# Mutating a nanobody against an AlpA family phage regulatory protein

The target, an AlpA family phage regulatory protein from Colwelliaceae: MTLSLNTPLILVRKKETLTQYGLGRSTFHARINEGLITPAVSLGDRAVAWPAHETQQVIAAMVAGKTKDEIKALVIALVDERQNLLEKL

The starting nanobody, numbered sequentially along its chain: EVQLVESGGGLVQTGGSLRLSCTASGSISSLFLVGWYRQVPGTQYELVAGIIRSGSTLYEDSVKGRFTISRDNAKNTLYLQMNSLKPEDTGMYYCAGAKTIFSEKSWGQGTQVTVSS

In silico complex, binder last:
């Protein structure tokens, strides 16, 4: 799984992210705490958002029937990748 | 496609230790997720411990603190150090990995671990 320079990095606020997952607020946050959804990125002033490509990859893994342990591994990898985005520029 | 061969299984008493090894035919560091799975009777395979490409690890709750996964990229080998073994740890242990989360896993043939009371 690789984010290329040709793919726009888009941040999506909570309401739209919940809609994409089809989840309620409490379930969404529980899954973040369990490591099944990536944590928010700060926009400053307490505002947060989620990278759209992370949401789409987690959803794709869910649709493909991946186990919780596989989804947790994906989430860890996606968060690790955040630290390396500047190196890909 | 990667070929995986496990070794190091055996019979051990409760409280004992074993070290499993898994040698890959290709670059083990190129795998998105590589790890050890065990088959629970009547169920699917469960991930016991895994390493993702970045080096981050994950463990099943029942083995945390007792098992340690590691890899040696130069030798293309994955290890599972199993300490404080319990009869509940008895089972066939498989090394498995995939290049991406969406790729089919390559599986080894398994190595038996038996923990006697």
């Amino acid at each position: 799984m690789t984010l290329s320079l040709n793919t726009p990095l888009i941040l999506v606020r909570k309401k739209e992210t919940l809609t994409q997952y089809g989840l309620g607020r409490s379930t969404f946050h529980a899954r973040i705490n369990e490591g099944l959804i990536t944590p928010a990125v700060s926009l400053g002033d307490r505002a947060v958002a989620w990278p759209a490509h992370e949401t789409q990859q987690v959803i794709a893994a869910m649709v493909a029937g991946k186990t919780k342990d596989e989804i947790k591994a994906l989430v860890i990898a996606l968060v690790d990748e955040r630290q390396n985005l500047l190196e890909k520029l | 496609e990667v070929q995986l061969v496990e070794s190091g299984g055996g019979l051990v008493q409760t409280g004992g230790s074993l070290r499993l090894s898994c040698t890959a035919s290709g670059s083990i560091s190129s795998l998105f997720l590589v790890g050890w799975y065990r088959q629970v009777p009547g169920t699917q395979y469960e991930l016991v411990a895994g390493i993702i490409r970045s080096g981050s690890t994950l463990y099943e709750d029942s083995v945390k603190g007792r098992f340690t996964i590691s890899r040696d990229n130069a030798k293309n080998t994955l290890y599972l150090q199993m300490n404080s073994l319990k009869p509940e740890d008895t089972g066939m242990y498989y090394c498995a990995g995939a290049k991406t989360i969406f790729s089919e896993k390559s599986w080894g043939q398994g190595t038996q671990v038996t923990v006697s009371s």

All structures and outcomes here come from computation rather than measurement.

## Design 1: Phe32Val

Is the Phe32Val variant affinity-enhancing, affinity-reducing, or neutral toward the target?

Prediction: Strongly affinity-reducing.

In the template (the best design so far, here the starting nanobody), CDR1 residue Phe32 rests against the target's helical residues Ala73, Leu74 and Ala77. Valine is hydrophobic too, but probably too short to cover this patch. The variant cannot be placed reliably on the target, and the template stays.

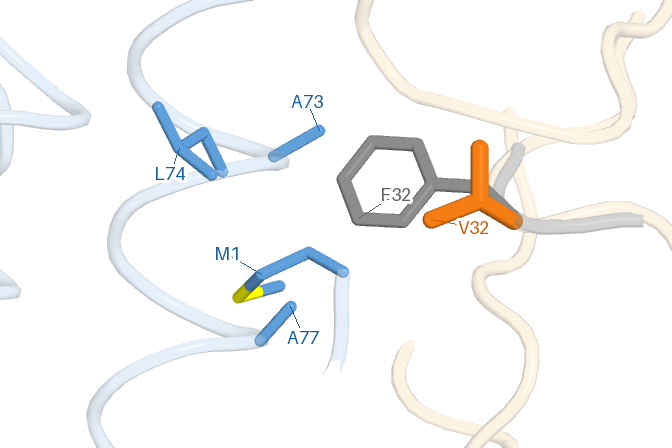
Phe32Val overlaid on the template's pose near target Ala73, Leu74 and Ala77, with the old side chain gray, the new one orange and target residues blue. The close-ups each come from a single predicted structure, whose polar contacts are dashed; the text follows the consensus of the predictions, so the two can differ.

## Design 2: Ile52Trp

Should I prioritize Ile52Trp when choosing which binders to make?

Prediction: No, deprioritize it; modelled binding falls sharply.

Ile52 in CDR2 fits against target Ala73, Ile76 and Ala77. Small alanines let a partner come close to the helix, which may leave no room for tryptophan's double ring. No dependable binding arrangement emerges, and Ile52 is kept.

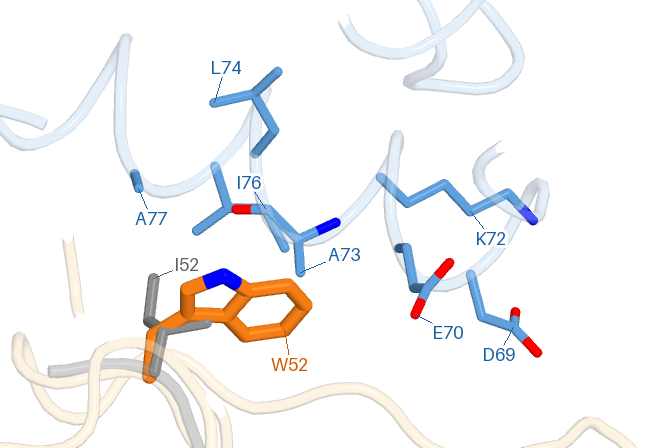
Ile52Trp overlaid on the template's pose near target Ala73, Ile76 and Ala77.

## Design 3: Ala98Phe/Thr100Ser

For the Ala98Phe/Thr100Ser variant, in which direction, if any, does binding change?

Prediction: No appreciable change in either direction.

Neither CDR3 residue has a consistent target contact in the template. After mutation, Phe98 lies against target Glu70 and Ser100 grazes target Met1. The binder also gains hydrogen bonds from Tyr37 to Glu70 and from Ser103, through backbone, to Lys66. These extra contacts bring no net benefit, and neither mutation is adopted.

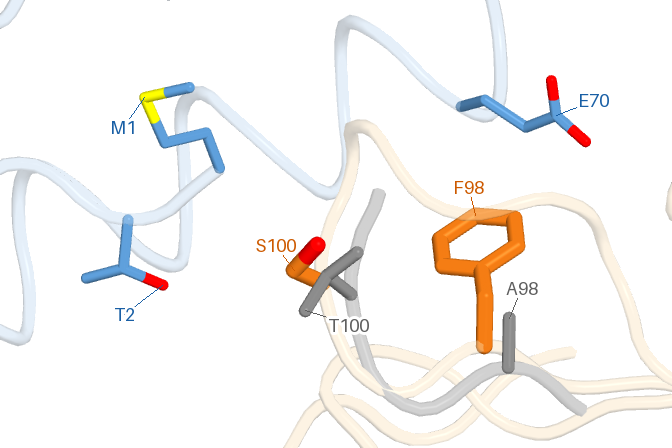
Ala98Phe/Thr100Ser with target Met1, Thr2 and Glu70.

## Design 4: Lys105Asp

Does Lys105Asp enhance affinity, reduce it, or leave it alone?

Prediction: It reduces affinity.

Lys105 in CDR3 forms a salt bridge with target Glu70. Aspartate removes the positive charge and brings a negative one toward an acidic stretch of helix, so lost attraction and added repulsion are both plausible causes. The variant's position on the target is uncertain, and lysine stays.

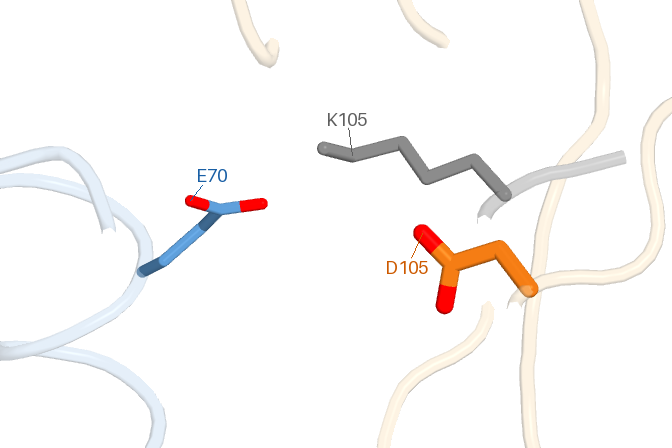
Lys105Asp with target Glu70.

## Design 5: Ile52Tyr/Leu58Asn

Does Ile52Tyr/Leu58Asn deserve priority among the binders to make?

Prediction: No; expected binding drops steeply.

Both CDR2 residues meet target Ala73 in the template, and Ile52 also reaches Ile76 and Ala77. Tyrosine may crowd the helix, as suggested for tryptophan, while asparagine makes a hydrophobic contact polar. The pair yields no trustworthy complex and is discarded, with the blame undivided between its mutations.

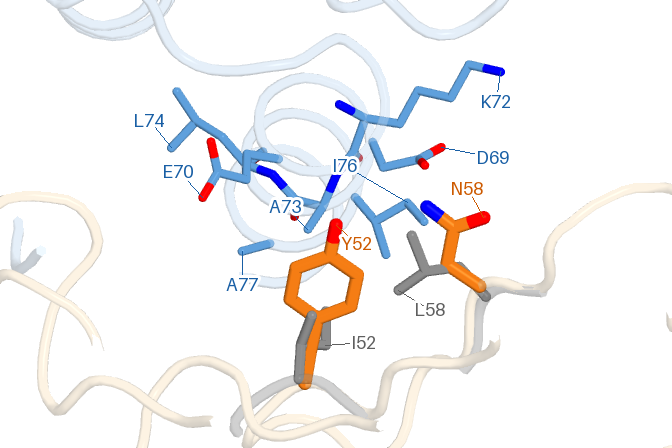
Ile52Tyr/Leu58Asn overlaid on the template's pose near target Ala73, Ile76 and Ala77.

## Design 6: Phe32Ile

Which way, if at all, does Phe32Ile move binding?

Prediction: Downward, by a large margin.

Isoleucine is larger than valine, yet it too gives no reliable replacement for the contacts of Phe32 with target Ala73, Leu74 and Ala77. Hydrophobicity alone seems insufficient, and the reach or flat face of the ring probably matters. Phe32 remains.

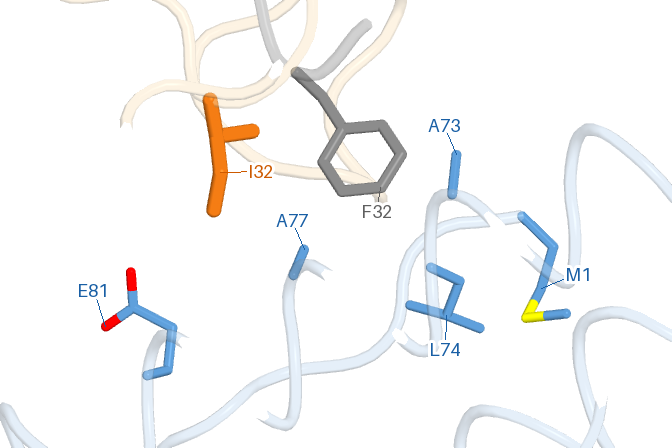
Phe32Ile with target Ala73, Leu74 and Ala77.

## Design 7: Ser103Asp

How would you classify Ser103Asp: affinity-enhancing, affinity-reducing, or neutral?

Prediction: Essentially neutral.

Ser103 in CDR3 only brushes Lys66, in a target loop, and aspartate does the same. An acid near a lysine might look promising, but no salt bridge appears. The template is unchanged.

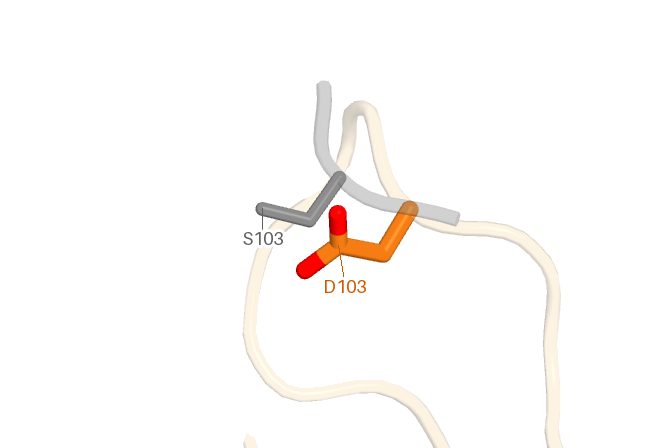
Ser103Asp, with no target residue near enough to draw.

## Design 8: Leu58Pro

Should Leu58Pro go near the front of the queue?

Prediction: No, move it back; computed binding falls greatly.

Leu58 leans on target Ala73. Proline has less reach and lacks a backbone amide hydrogen, so it could both lose this contact and distort the end of CDR2. The variant finds no convincing placement and is dropped.

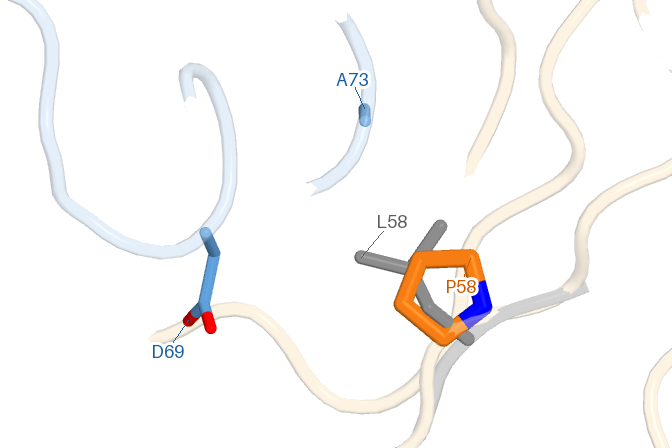
Leu58Pro overlaid on the template's pose near target Asp69 and Ala73.

## Design 9: Ser54Arg/Lys105His

What is the direction of any binding change with Ser54Arg/Lys105His?

Prediction: Downward; binding deteriorates.

In the template, CDR2 residue Ser54 sits against target Asp80 and hydrogen-bonds to it, while Lys105 pairs with target Glu70. Arginine offers a complementary charge but may not fit where serine does, and histidine is shorter than lysine and mostly uncharged at neutral pH. Either could be responsible. The variant's contacts cannot be established, and neither mutation is kept.

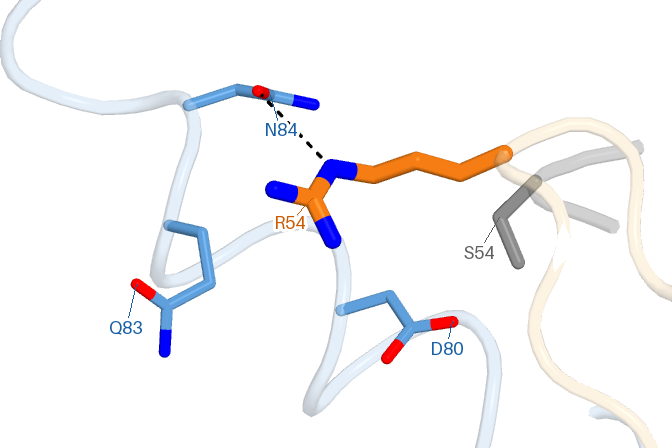
Ser54Arg with target Asp80, Gln83 and Asn84.

## Design 10: Phe32Tyr

Is Phe32Tyr enhancing, reducing, or neutral for affinity?

Prediction: Affinity-reducing.

Tyrosine preserves the contacts of Phe32 with target Ala73, Leu74 and Ala77, and adds hydrogen bonding to the backbone of Ala73 and Leu74. The loss is milder than with valine or isoleucine, consistent with a need for the ring. The contacts do not explain the loss itself, though burying a hydroxyl may cost more than its bonding repays. Phenylalanine stays.

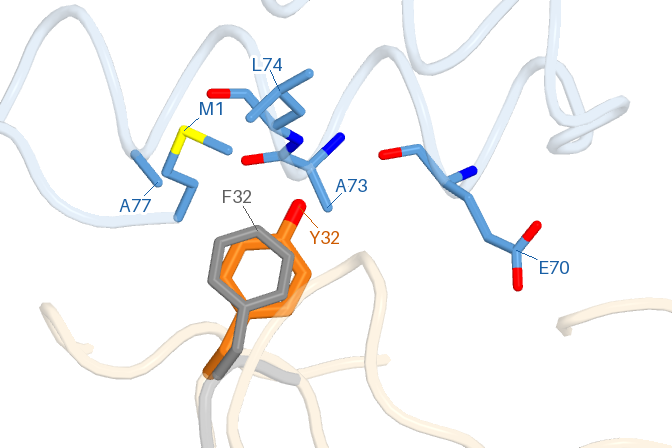
Phe32Tyr with target Ala73, Leu74 and Ala77.

## Design 11: Ser103Gln

Should I give Ser103Gln priority?

Prediction: No particular reason to; expected binding is about the same.

Glutamine, like serine, makes only glancing contact with target Lys66. Neighbouring binder residue Phe102 picks up a contact with target Met1, without evident benefit. Together with Ser103Asp, this suggests that the side chain at 103 matters little. The template stands.

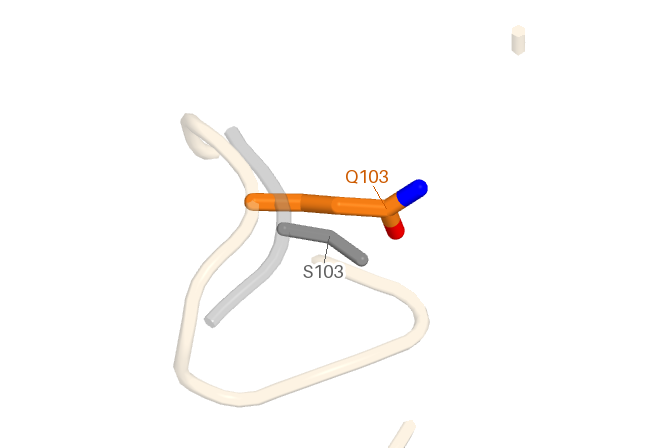
Ser103Gln, with no target residue within drawing range.

## Design 12: Leu58Lys

Does binding go up, go down, or hold steady with Leu58Lys?

Prediction: It goes far down.

Lysine puts a charge where Leu58 covers target Ala73, and no credible complex results. The target's Asp69 is nearby, but so are its Lys68 and Lys72. As with proline, losing leucine's hydrophobic fit is a likely cause. Leu58 is retained.

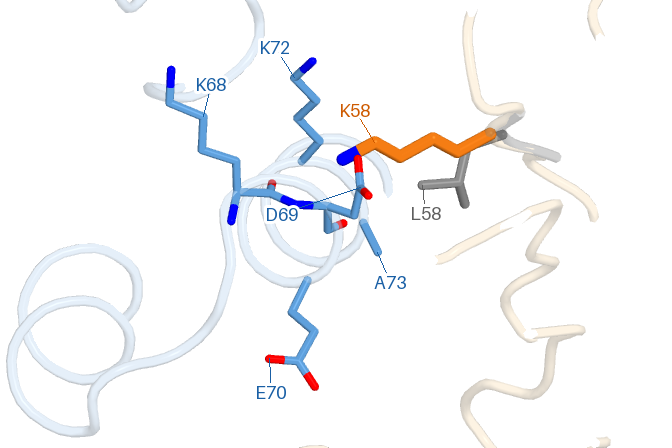
Leu58Lys overlaid on the template's pose near target Lys68, Asp69, Lys72 and Ala73.

## Design 13: Phe102Glu

Classify Phe102Glu: does it enhance affinity, reduce it, or act neutrally?

Prediction: It reduces affinity.

In this template, CDR3 residue Phe102 rests on target Ala60. Glutamate is a poor partner for a methyl group, so it may remove a contact that this template depends on. How the variant would sit on the target is unclear, and the template is kept.

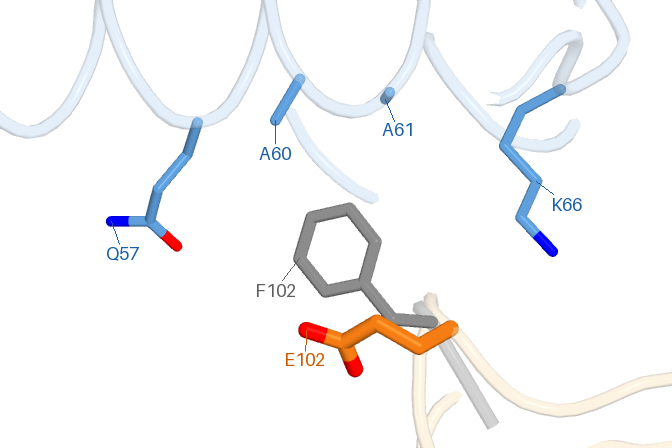
Phe102Glu with target Gln57, Ala60, Ala61 and Lys66.

## Design 14: Phe32Arg/Leu58Phe

Is Phe32Arg/Leu58Phe one to prioritize?

Prediction: No, set it aside; modelled binding is much weaker.

Both original residues contact target Ala73, with Phe32 also covering Leu74 and Ala77. Arginine brings charge to this nonpolar patch, and phenylalanine changes the bulk and shape at 58. The pair has no well-defined binding arrangement and is not adopted. It cannot tell us how Leu58Phe would fare alone.

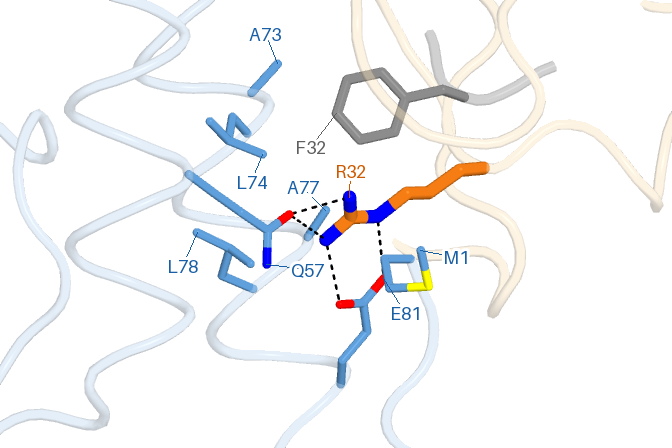
Phe32Arg with target Ala73, Leu74, Ala77 and Glu81.

## Design 15: Lys99Glu

In which direction, if any, does Lys99Glu shift binding?

Prediction: Neither; it stays roughly level.

Position 99 in CDR3 has no lasting contact with the target as either lysine or glutamate. Compared with Lys105Asp, this suggests that charge reversal matters mainly where the charge has a partner. The template keeps Lys99.

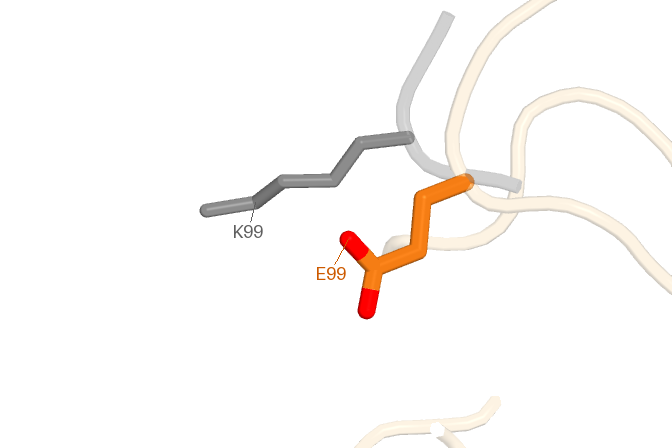
Lys99Glu, with no target residue close enough to show.

## Design 16: Ser56Arg/Ala98Gln

Is the Ser56Arg/Ala98Gln variant affinity-enhancing, affinity-reducing, or neutral?

Prediction: Affinity-enhancing.

Ser56 in CDR2 hydrogen-bonds to target Asp80. Arginine turns this into a salt bridge, and its long side chain lies against both Ile76 and Asp80. In CDR3, where Ala98 has no consistent partner, glutamine reaches target Glu70, resting against it and forming a hydrogen bond. Both suit the helix's acidic residues, but neither is tested alone, so the credit belongs to the pair.

Some packing is lost: binder Phe32 with Ala77, Ser54 with Asp80, and Phe102 with Ala60. Even so, this design becomes the template, carrying both mutations forward.

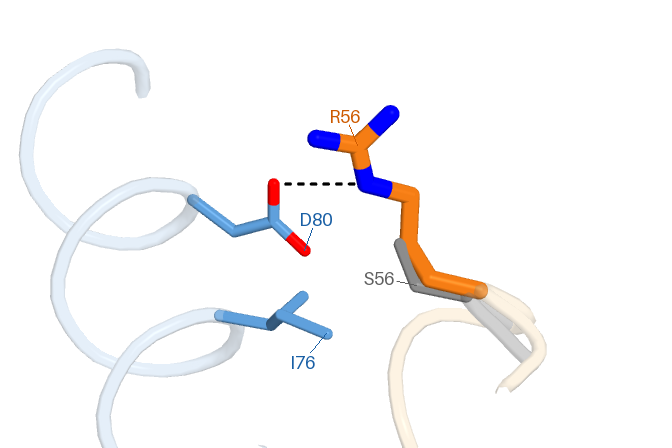
Ser56Arg with target Ile76 and Asp80.

## Design 17: Phe102Glu

On the template carrying Arg56 and Gln98, should I prioritize Phe102Glu?

Prediction: Yes, prioritize it; computed binding rises.

Here Phe102 has already left target Ala60 and only skims Lys66. Glu102 makes a backbone hydrogen bond with Lys66, though no salt bridge. Binder Ser103 gains a backbone hydrogen bond with Lys66 too, and framework Tyr37 now touches and hydrogen-bonds to target Asp69.

The same mutation is unfavorable in Design 13. A plausible difference is that the ring now has little contact to lose, and replacing it lets CDR3 settle against the target loop. Glu102 joins the template.

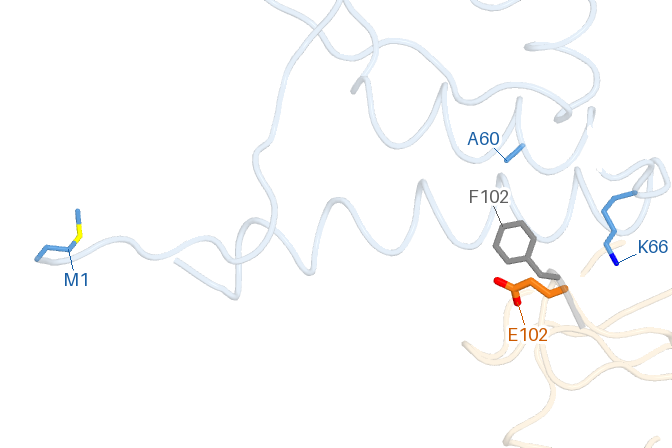
Phe102Glu with target Met1, Ala60 and Lys66.

## Design 18: Phe32Arg

For Phe32Arg alone, what is the direction of any change in binding?

Prediction: Steeply downward.

In the current template, Phe32 still covers target Ala73 and Leu74. With arginine, the binder no longer takes up a dependable position, probably because a flexible, charged side chain cannot stand in for the ring on this nonpolar surface. This mutation is damaging even without Leu58Phe, and Phe32 stays.

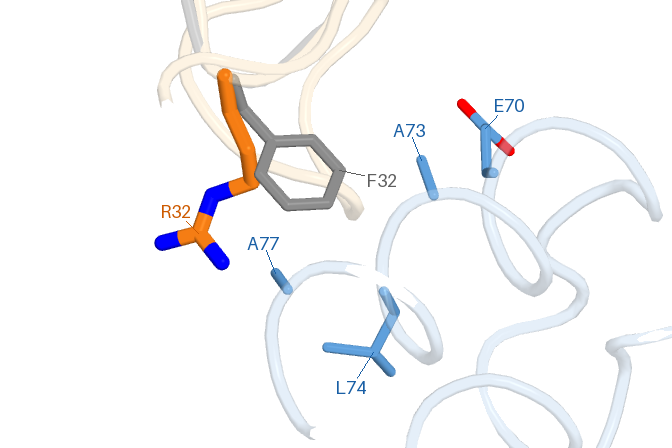
Phe32Arg overlaid on the template's pose near target Glu70, Ala73, Leu74 and Ala77.

## Design 19: Thr57Trp

Does Thr57Trp count as affinity-enhancing, affinity-reducing, or neutral?

Prediction: Affinity-reducing.

Thr57 in CDR2 makes faint contact with target Ile76, and tryptophan keeps no regular target contact at all. So small a difference hardly explains the outcome, although the bulky ring might disturb neighbouring Arg56 and Leu58. Thr57 is kept.

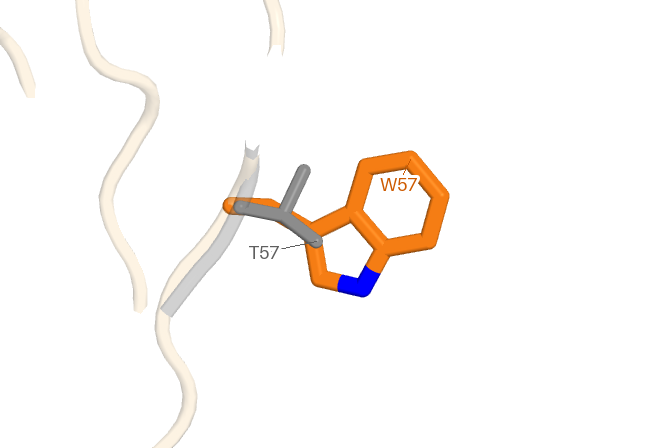
Thr57Trp, with no target residue near enough to appear.

## The resulting binder: Ser56Arg/Ala98Gln/Phe102Glu

Design 17 is the best overall. Its predicted binding is far better than that of the starting nanobody, and confidence in its modelled interface is moderate.

Its sequence is: EVQLVESGGGLVQTGGSLRLSCTASGSISSLFLVGWYRQVPGTQYELVAGIIRSGRTLYEDSVKGRFTISRDNAKNTLYLQMNSLKPEDTGMYYCAGQKTIESEKSWGQGTQVTVSS

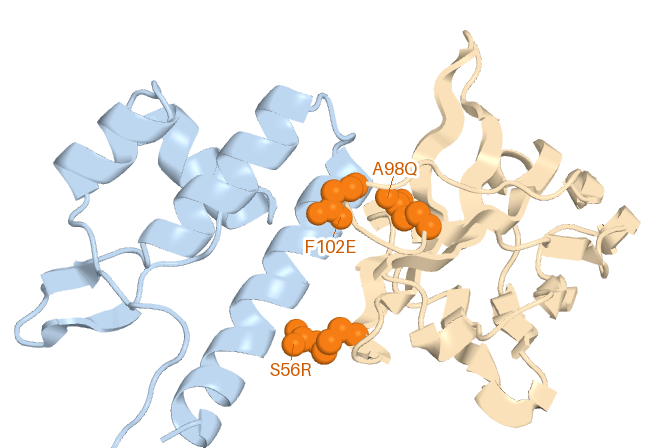
The whole final complex, with the target pale blue, the binder pale orange and the side chains that differ from the start as orange spheres.

## What this target wants from a binder

The predictions favor a closely fitted hydrophobic core around target Ala73, Leu74, Ile76 and Ala77. The binder supplies it with Phe32, Leu33, Ile52 and Leu58. Phenylalanine outperforms every alternative tried at 32, and aliphatic side chains appear to suit 52 and 58.

On either side of that core, they favor positive charges and hydrogen-bond donors facing the target's acids. Binder Arg56 and Ser54 meet Asp80. Lys105 forms salt bridges with Asp69 and Glu70, Gln98 hydrogen-bonds to Glu70, and framework Tyr37 and Leu47 meet Asp69. Binder Ile101, Glu102 and Ser103 hold the target's Lys66 loop through backbone hydrogen bonds, with glutamate at 102 favored only once Arg56 and Gln98 are present. Positions 99 and 103 tolerate the substitutions tried.

The predictions argue against smaller, hydroxyl-bearing or charged replacements for Phe32, large aromatics at 52, proline or lysine at 58, tryptophan at 57, and an acid at 105.